User: How does this 73-residue minibinder sit on its target, the flagellar protein FliJ from Burkholderiales?

Target: MSLNSIALLQTLLQRAESERDTAALALRQAEGLVAQAEQQGQALHTYRGEYDQRWTAHFRTAGTPELLHCHRGFGQRLDQAIAHHQVNTQHLGNRVQQARSLLLAREQRVAAVRKLIERRQAELQAIANRRDQRSTDEAAQRAASAQRGQHPLAAAAR

Starting design: MSAEEARARLKRILRRMLYRMFGGPAPESDIDLLAEFMVESPPILEKLLKVLSPREAREARRYVEILRRARAQ

Modelled complex:
Amino acid sequence: MSLNSIALLQTLLQRAESERDTAALALRQAEGLVAQAEQQGQALHTYRGEYDQRWTAHFRTAGTPELLHCHRGFGQRLDQAIAHHQVNTQHLGNRVQQARSLLLAREQRVAAVRKLIERRQAELQAIANRRDQRSTDEAAQRAASAQRGQHPLAAAAR
Amino acid sequence: MSAEEARARLKRILRRMLYRMFGGPAPESDIDLLAEFMVESPPILEKLLKVLSPREAREARRYVEILRRARAQ
């Protein structure tokens, strides 16, 4: 039982550690996707601002009603693309928070299995200590009895 | 039987097993932890069944199967 119980608990620990490592990888992957999406969002915002500046300068010198209508239409579509990207980035951020919560839960599971192993090891050590103390006490008692047997008159006098 | 009942019966078996193993009552969190591992991991289930009596092992295997079906649905 004792050797099999420790081997069982070590198997549980290996499983818990594997699940933690998988959760950690998933978190790193989700964080990478957020970082990439944030970079793309920044590029979209920069392009939006540059587009407005180019159109403003162009209309000062050569604007027509037809060109103004095209600019407004494209600007509205670009704003829609930016808004959709922001929603997607928020979804990716939510996935990061879910991955963080899962990793925390798996880390807590590893800690729980480690505590269970520690309790079992402490119990086995306590059993061994009691066995060793009993053996030592029995040896001392045998030595004391043998000593009394060798000098019985001196022991009996007092 | 329901998944709730199967879980409760599995936990009673595990409570007795841990009592035998540690010489006293185990925290409910340890019982829950082992039940979760038994349902999630076939290799751990088989190892735990070896430390149970034959009757307990047959019952625990049945309860775990019920719990696995409930999770798949």

Expert: The structures and outcomes I describe are unverified model predictions, not measurements. The binder lays three helices against a helical face of FliJ. From helix 1, M21 and F22 cover target S5, L116 and R120. In helix 2, L33 and F37 rest on a patch that includes target L12, A112 and V113, while D30 forms a salt bridge with target R119, and E36 and E40 pair with target R109. From helix 3, I44, K47 and L48 lie along target L8, T11, L12 and R15.

User: Evaluate how P43E affects this binder compared with the starting design.

Expert: It probably outperforms it by a wide margin. The helix 3 proline has no lasting target contact, and the glutamate only grazes target T11, although binder P27 gains packing on target R119. These contacts hardly explain so large a gain; removing proline may let the helix settle better. This variant becomes the parent sequence, the best so far and the basis for further replacements.

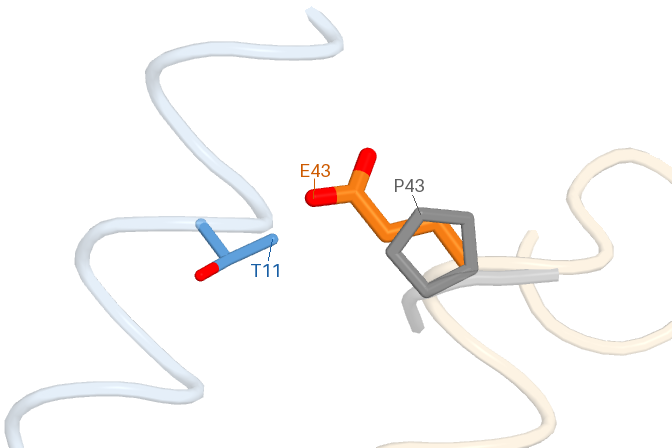
P43E beside target T11, with the old side chain gray, the new one orange and the target blue. Throughout, dashed lines are the polar contacts of just the one model drawn; some don't hold up in repeat predictions, and the text doesn't count them.

User: Is F37M harmful or helpful?

Expert: Very harmful, apparently. From helix 2, the phenylalanine spans target L12, R15, A16, R109 and V113. With methionine, the binder has no reliable predicted placement, suggesting that a thin, flexible chain cannot stand in for the broad ring.

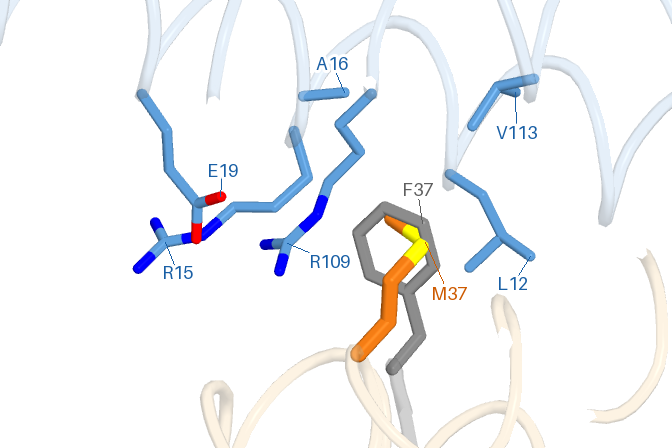
F37M among target L12, R15, A16, E19, R109 and V113.

User: Tell me whether K47Q leaves binding better or worse.

Expert: Far worse, by prediction. The helix 3 lysine lies against target T11 and hydrogen-bonds to it, whereas the variant's position is uncertain. Glutamine can also hydrogen-bond, so lysine's reach or charge may be what matters.

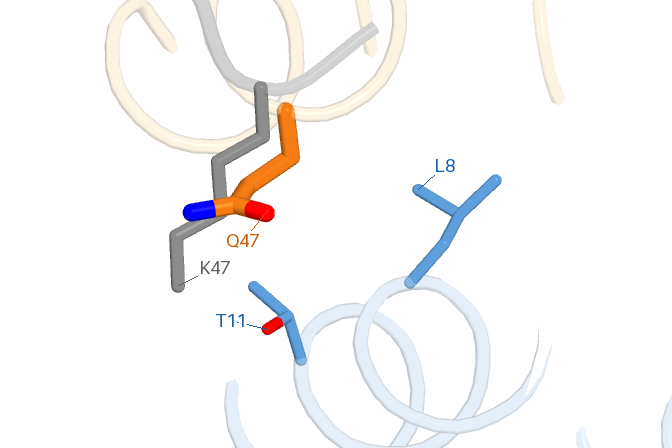
K47Q with target L8 and T11.

User: Does A26Y compromise binding relative to the parent sequence?

Expert: Yes, the predicted loss is severe. This loop alanine just brushes target R120, and tyrosine leaves no convincing bound arrangement. The loop may lack room for a large ring.

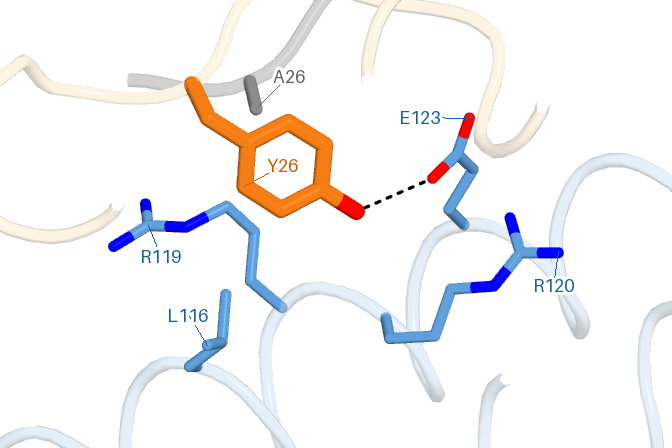
A26Y near target L116, R119, R120 and E123.

User: Rank M21Y against the parent sequence: which binds more strongly?

Expert: The parent is expected to bind much more strongly. Its helix 1 methionine rests on target S5, while the variant cannot be placed with confidence. A rigid ring may not fit where a flexible chain does.

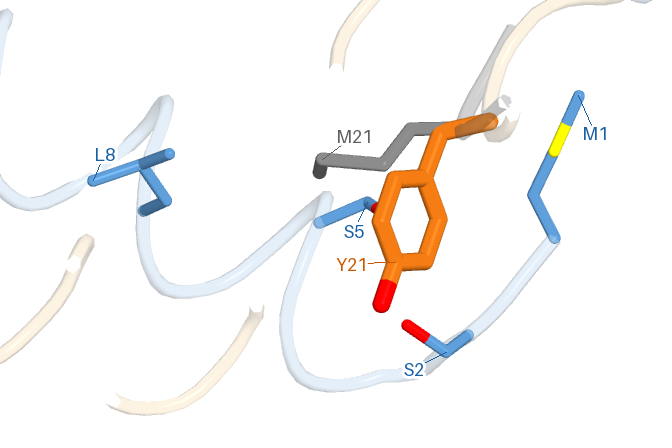
M21Y laid onto the parent's pose, with target M1, S2, S5 and L8.

User: How does F22V compare with the parent sequence?

Expert: It probably outperforms it. The helix 1 phenylalanine touches target S5 and R120; valine meets target R119 and R120 as the binder shifts. Binder M21 gains packing on target L9 and R120, plus a backbone hydrogen bond to the latter. In exchange, binder P27 loses its packing and D30 its salt bridge with target R119, and binder L33 leaves target A112. The smaller side chain may allow a better overall seating. F22V joins P43E in the parent sequence.

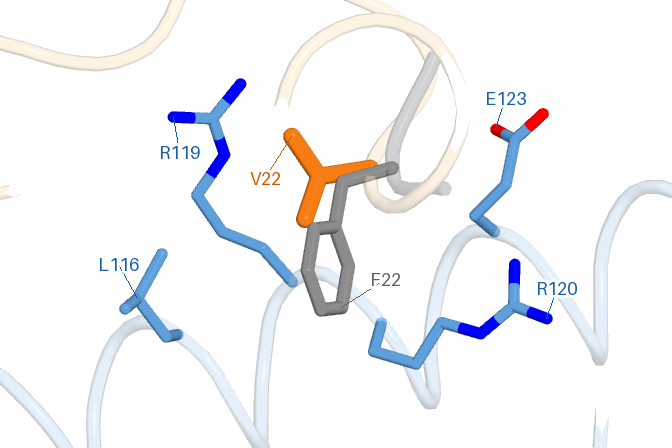
F22V with the old binder laid onto the new pose, beside target L116, R119, R120 and E123.

User: Does D30T help or harm?

Expert: Neither, apparently. Both residues lean on target L116 from helix 2, so the charge seems dispensable in this pose. Binder L18, G24 and F37 gain contacts with target L116, R119 and E19 respectively, while binder S41 loses target R15, with no evident net benefit. The parent keeps D30.

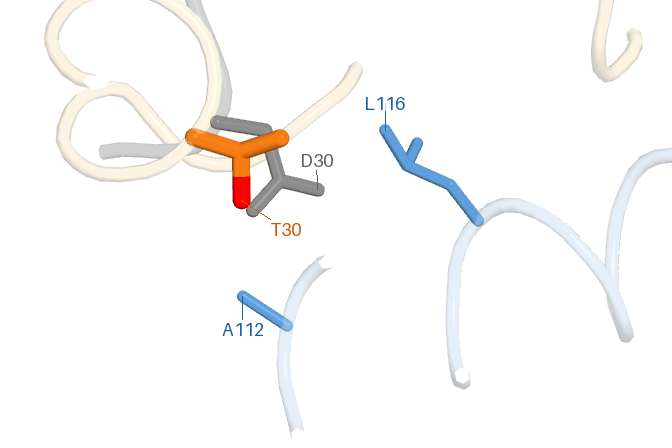
D30T beside target A112 and L116.

User: Is binding better or worse with E40F?

Expert: Much worse, in the model. The helix 2 glutamate sits near target E19, a like charge, yet phenylalanine leaves the binder without a dependable pose. Target R15 and R109 are also nearby, so an acid may suit this charged patch better than a bulky hydrophobic ring.

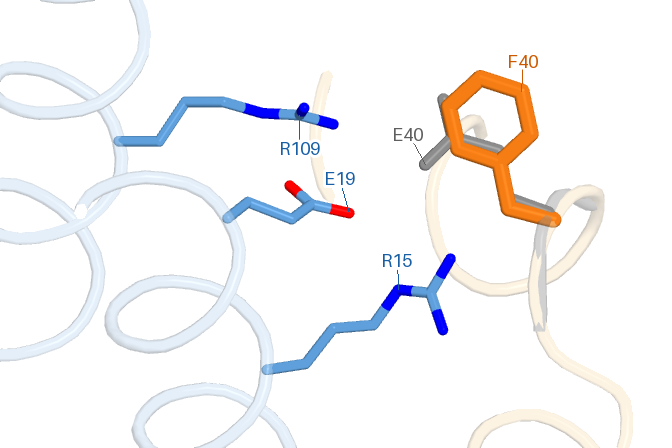
E40F laid onto the parent's pose, with target R15, E19 and R109.

User: Does K11R compromise binding?

Expert: No, it is predicted to match the parent sequence. Neither side chain holds a target contact from this helix 1 position, and the charge is conserved. Binder L18 picks up target L116, but the replacement is not kept.

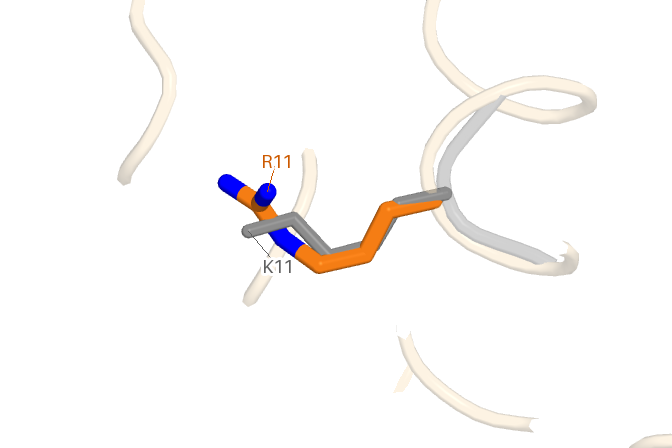
K11R, with no target residue close enough to draw.

User: Which binds more strongly, M21A or the parent sequence?

Expert: The parent, by a large predicted margin. Its methionine now contacts target S5, L9 and R120, with a backbone hydrogen bond to that arginine. Alanine yields no trustworthy placement. Since tyrosine also fares badly, the site seems to need both length and flexibility.

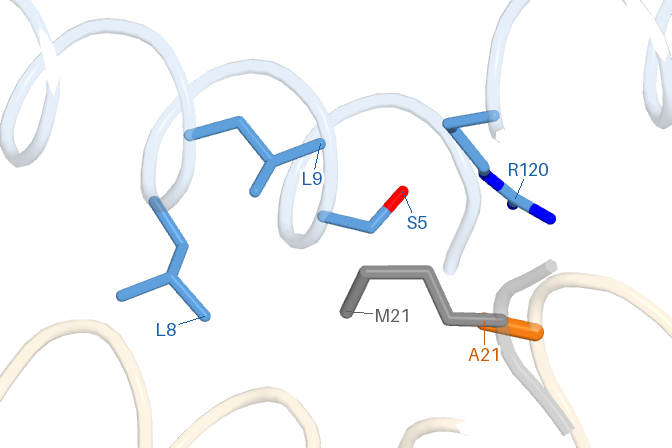
M21A laid onto the parent's pose, with target S5, L8, L9 and R120.

User: Evaluate L33V against the parent sequence.

Expert: It probably underperforms. The helix 2 leucine rests on target R109. Valine keeps that contact and adds target A112, but its neighbors rearrange. Binder D30 trades target L116 for A112 and a salt bridge to K115, and binder L18 gains target L116. Meanwhile, binder M21 and L34 lose packing on target R120 and L12 respectively, which may outweigh the gains.

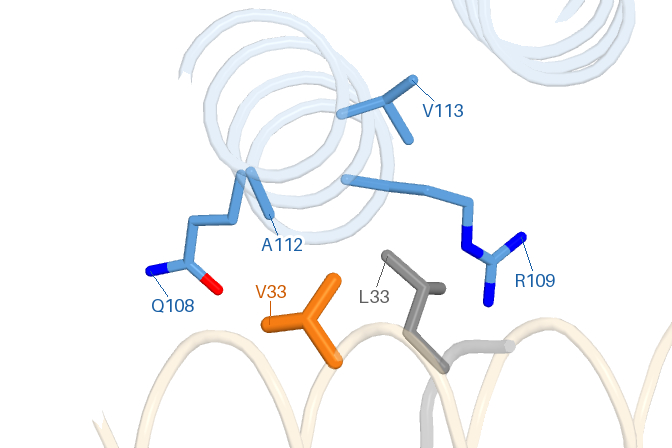
L33V among target Q108, R109, A112 and V113.

User: Is L33Q harmful or helpful?

Expert: Seriously harmful, it appears. Leucine's contact with target R109 gives way to an uncertain binding position. Together with valine's result, this suggests that both leucine's shape and its nonpolar character count.

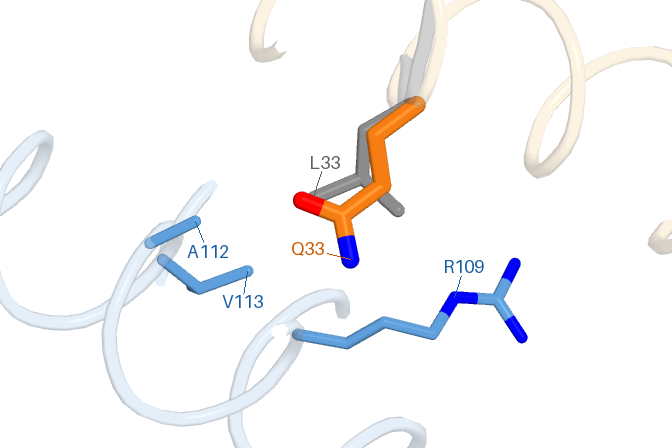
L33Q laid onto the parent's pose, with target R109, A112 and V113.

User: Tell me whether G23N makes binding better or worse.

Expert: Far worse, as computed. The loop glycine only skims target E123, and with asparagine no clear complex emerges. So faint a contact explains little; the loop may need glycine's small size or backbone freedom.

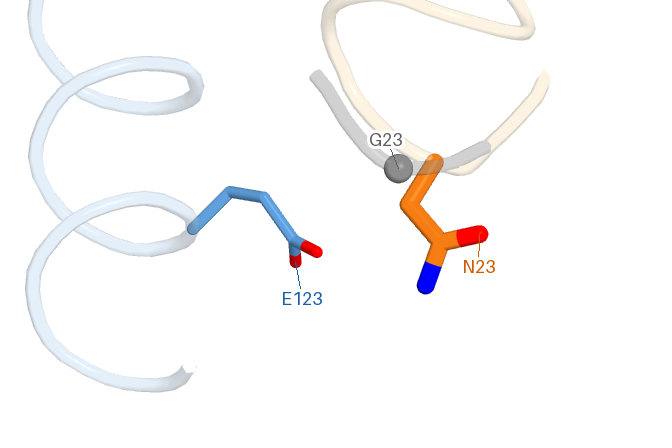
G23N beside target E123.

User: Does G23E compromise binding?

Expert: Yes, it is expected to weaken it greatly. Again, glycine's light touch gives way to an unresolved pose. Repulsion from target E123 could contribute, but neutral asparagine also fares badly, so losing glycine is the likelier shared cause.

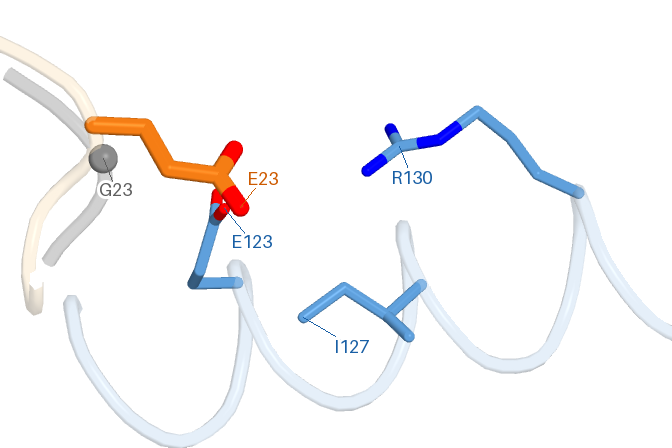
G23E laid onto the parent's pose, with target E123, I127 and R130.

User: Rank K47F against the parent sequence.

Expert: The parent is predicted to be far stronger. Its lysine lies across target L8 and T11 and hydrogen-bonds to the threonine; the variant finds no reliable seat. Neither phenylalanine nor glutamine offers a long chain with a charged tip, which may be the requirement.

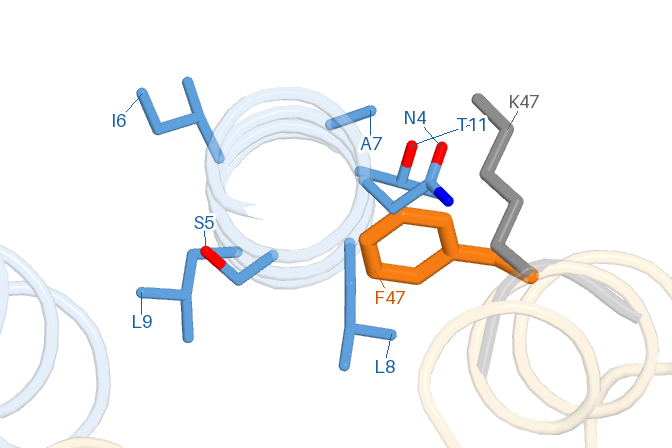
K47F laid onto the parent's pose, with target residues including N4, A7, L8 and T11.

User: Evaluate the effect of K50R.

Expert: It probably matches the parent sequence. Both long, basic side chains touch target N4 from helix 3. The variant adds a backbone hydrogen bond there without apparent advantage, so lysine stays.

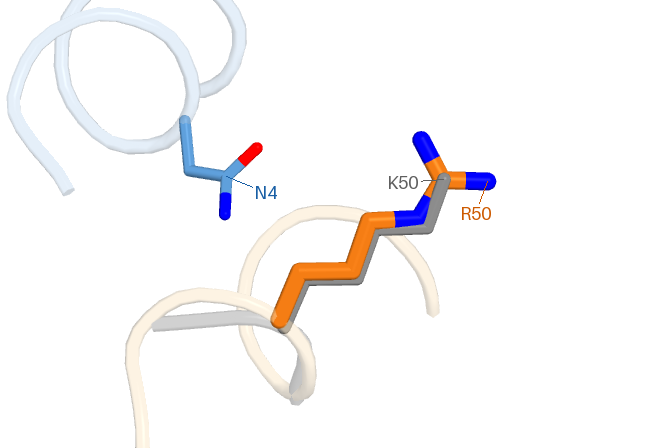
K50R beside target N4.

User: Is R20Q helpful or harmful?

Expert: Neither, it seems. Both residues merely graze target R120 from helix 1, which may explain the tolerance, although binder V22 loses its packing on that arginine. The parent sequence is unchanged.

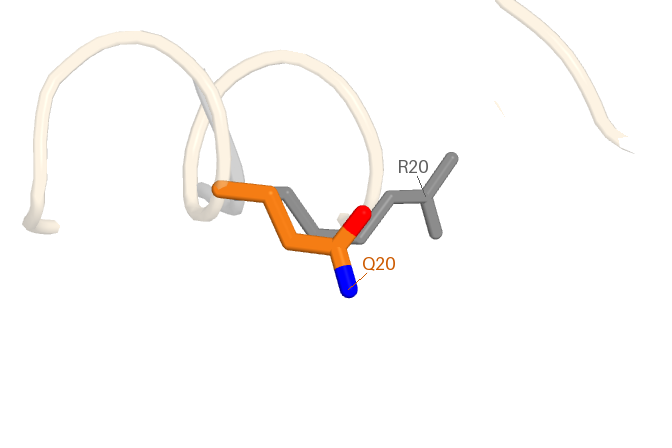
R20Q, with no target residue near enough to show.

User: Does E36D leave binding better or worse?

Expert: Neither; predicted binding is about equal. The helix 2 glutamate forms a salt bridge with target R109, which the shorter aspartate scarcely reaches. That bridge seems to contribute little, though the parent keeps E36.

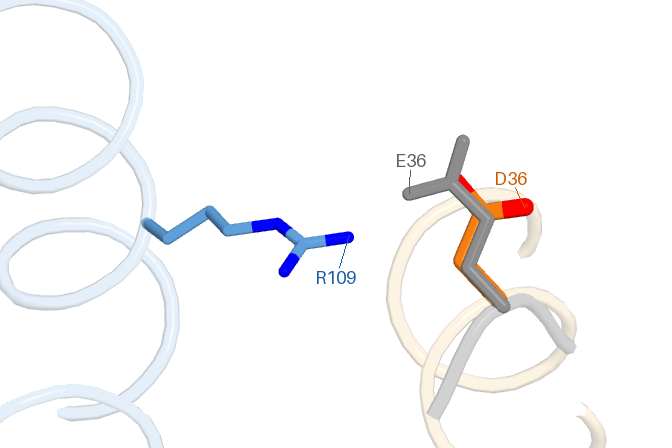
E36D beside target R109.

User: Does L48A compromise binding relative to the parent sequence?

Expert: No, it is a predicted improvement, and it is carried forward. Alanine keeps leucine's contact with target L8, while binder F37 gains target E19 and binder S41 loses target R15. The contacts give no clear cause, but less bulk may let helix 3 sit more comfortably.

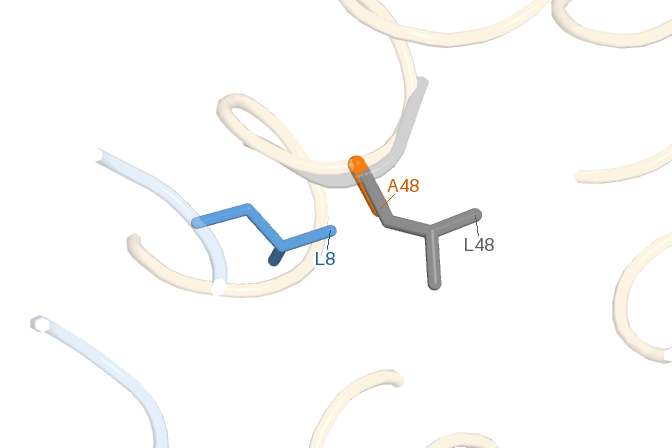
L48A beside target L8.

User: Which design is best overall?

Expert: The one combining P43E, F22V and L48A. It is predicted to bind far better than the start, with a confidently modelled interface.

Its sequence is: MSAEEARARLKRILRRMLYRMVGGPAPESDIDLLAEFMVESPEILEKALKVLSPREAREARRYVEILRRARAQ

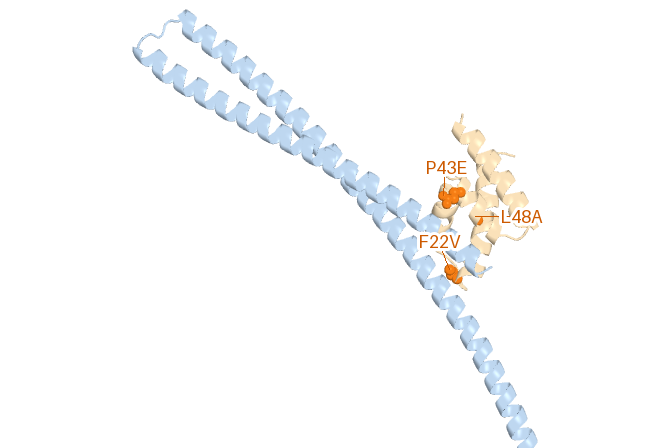
The whole final complex, with the target pale blue, the binder pale orange and side chains that differ from the start as orange spheres.

User: What does this target want from a binder?

Expert: The predictions favor well-fitted nonpolar packing along target L8, L9, L12 and L116 and the neighboring arginines. On the binder, that means a broad aromatic ring at 37, flexible methionine at 21, leucine at 33, and lysine at 47 reaching target T11. They prefer the smaller valine at 22 and alanine at 48, glutamate over proline at 43, and glutamate over phenylalanine at 40, near target R15.

Binder positions 11, 20, 30, 36 and 50 tolerate the polar or charged replacements tried, without predicted gain. The predictions argue against replacing the binder's loop glycine at 23, putting large rings at 21, 26, 40 or 47, or trimming the side chains at 21, 33, 37 or 47.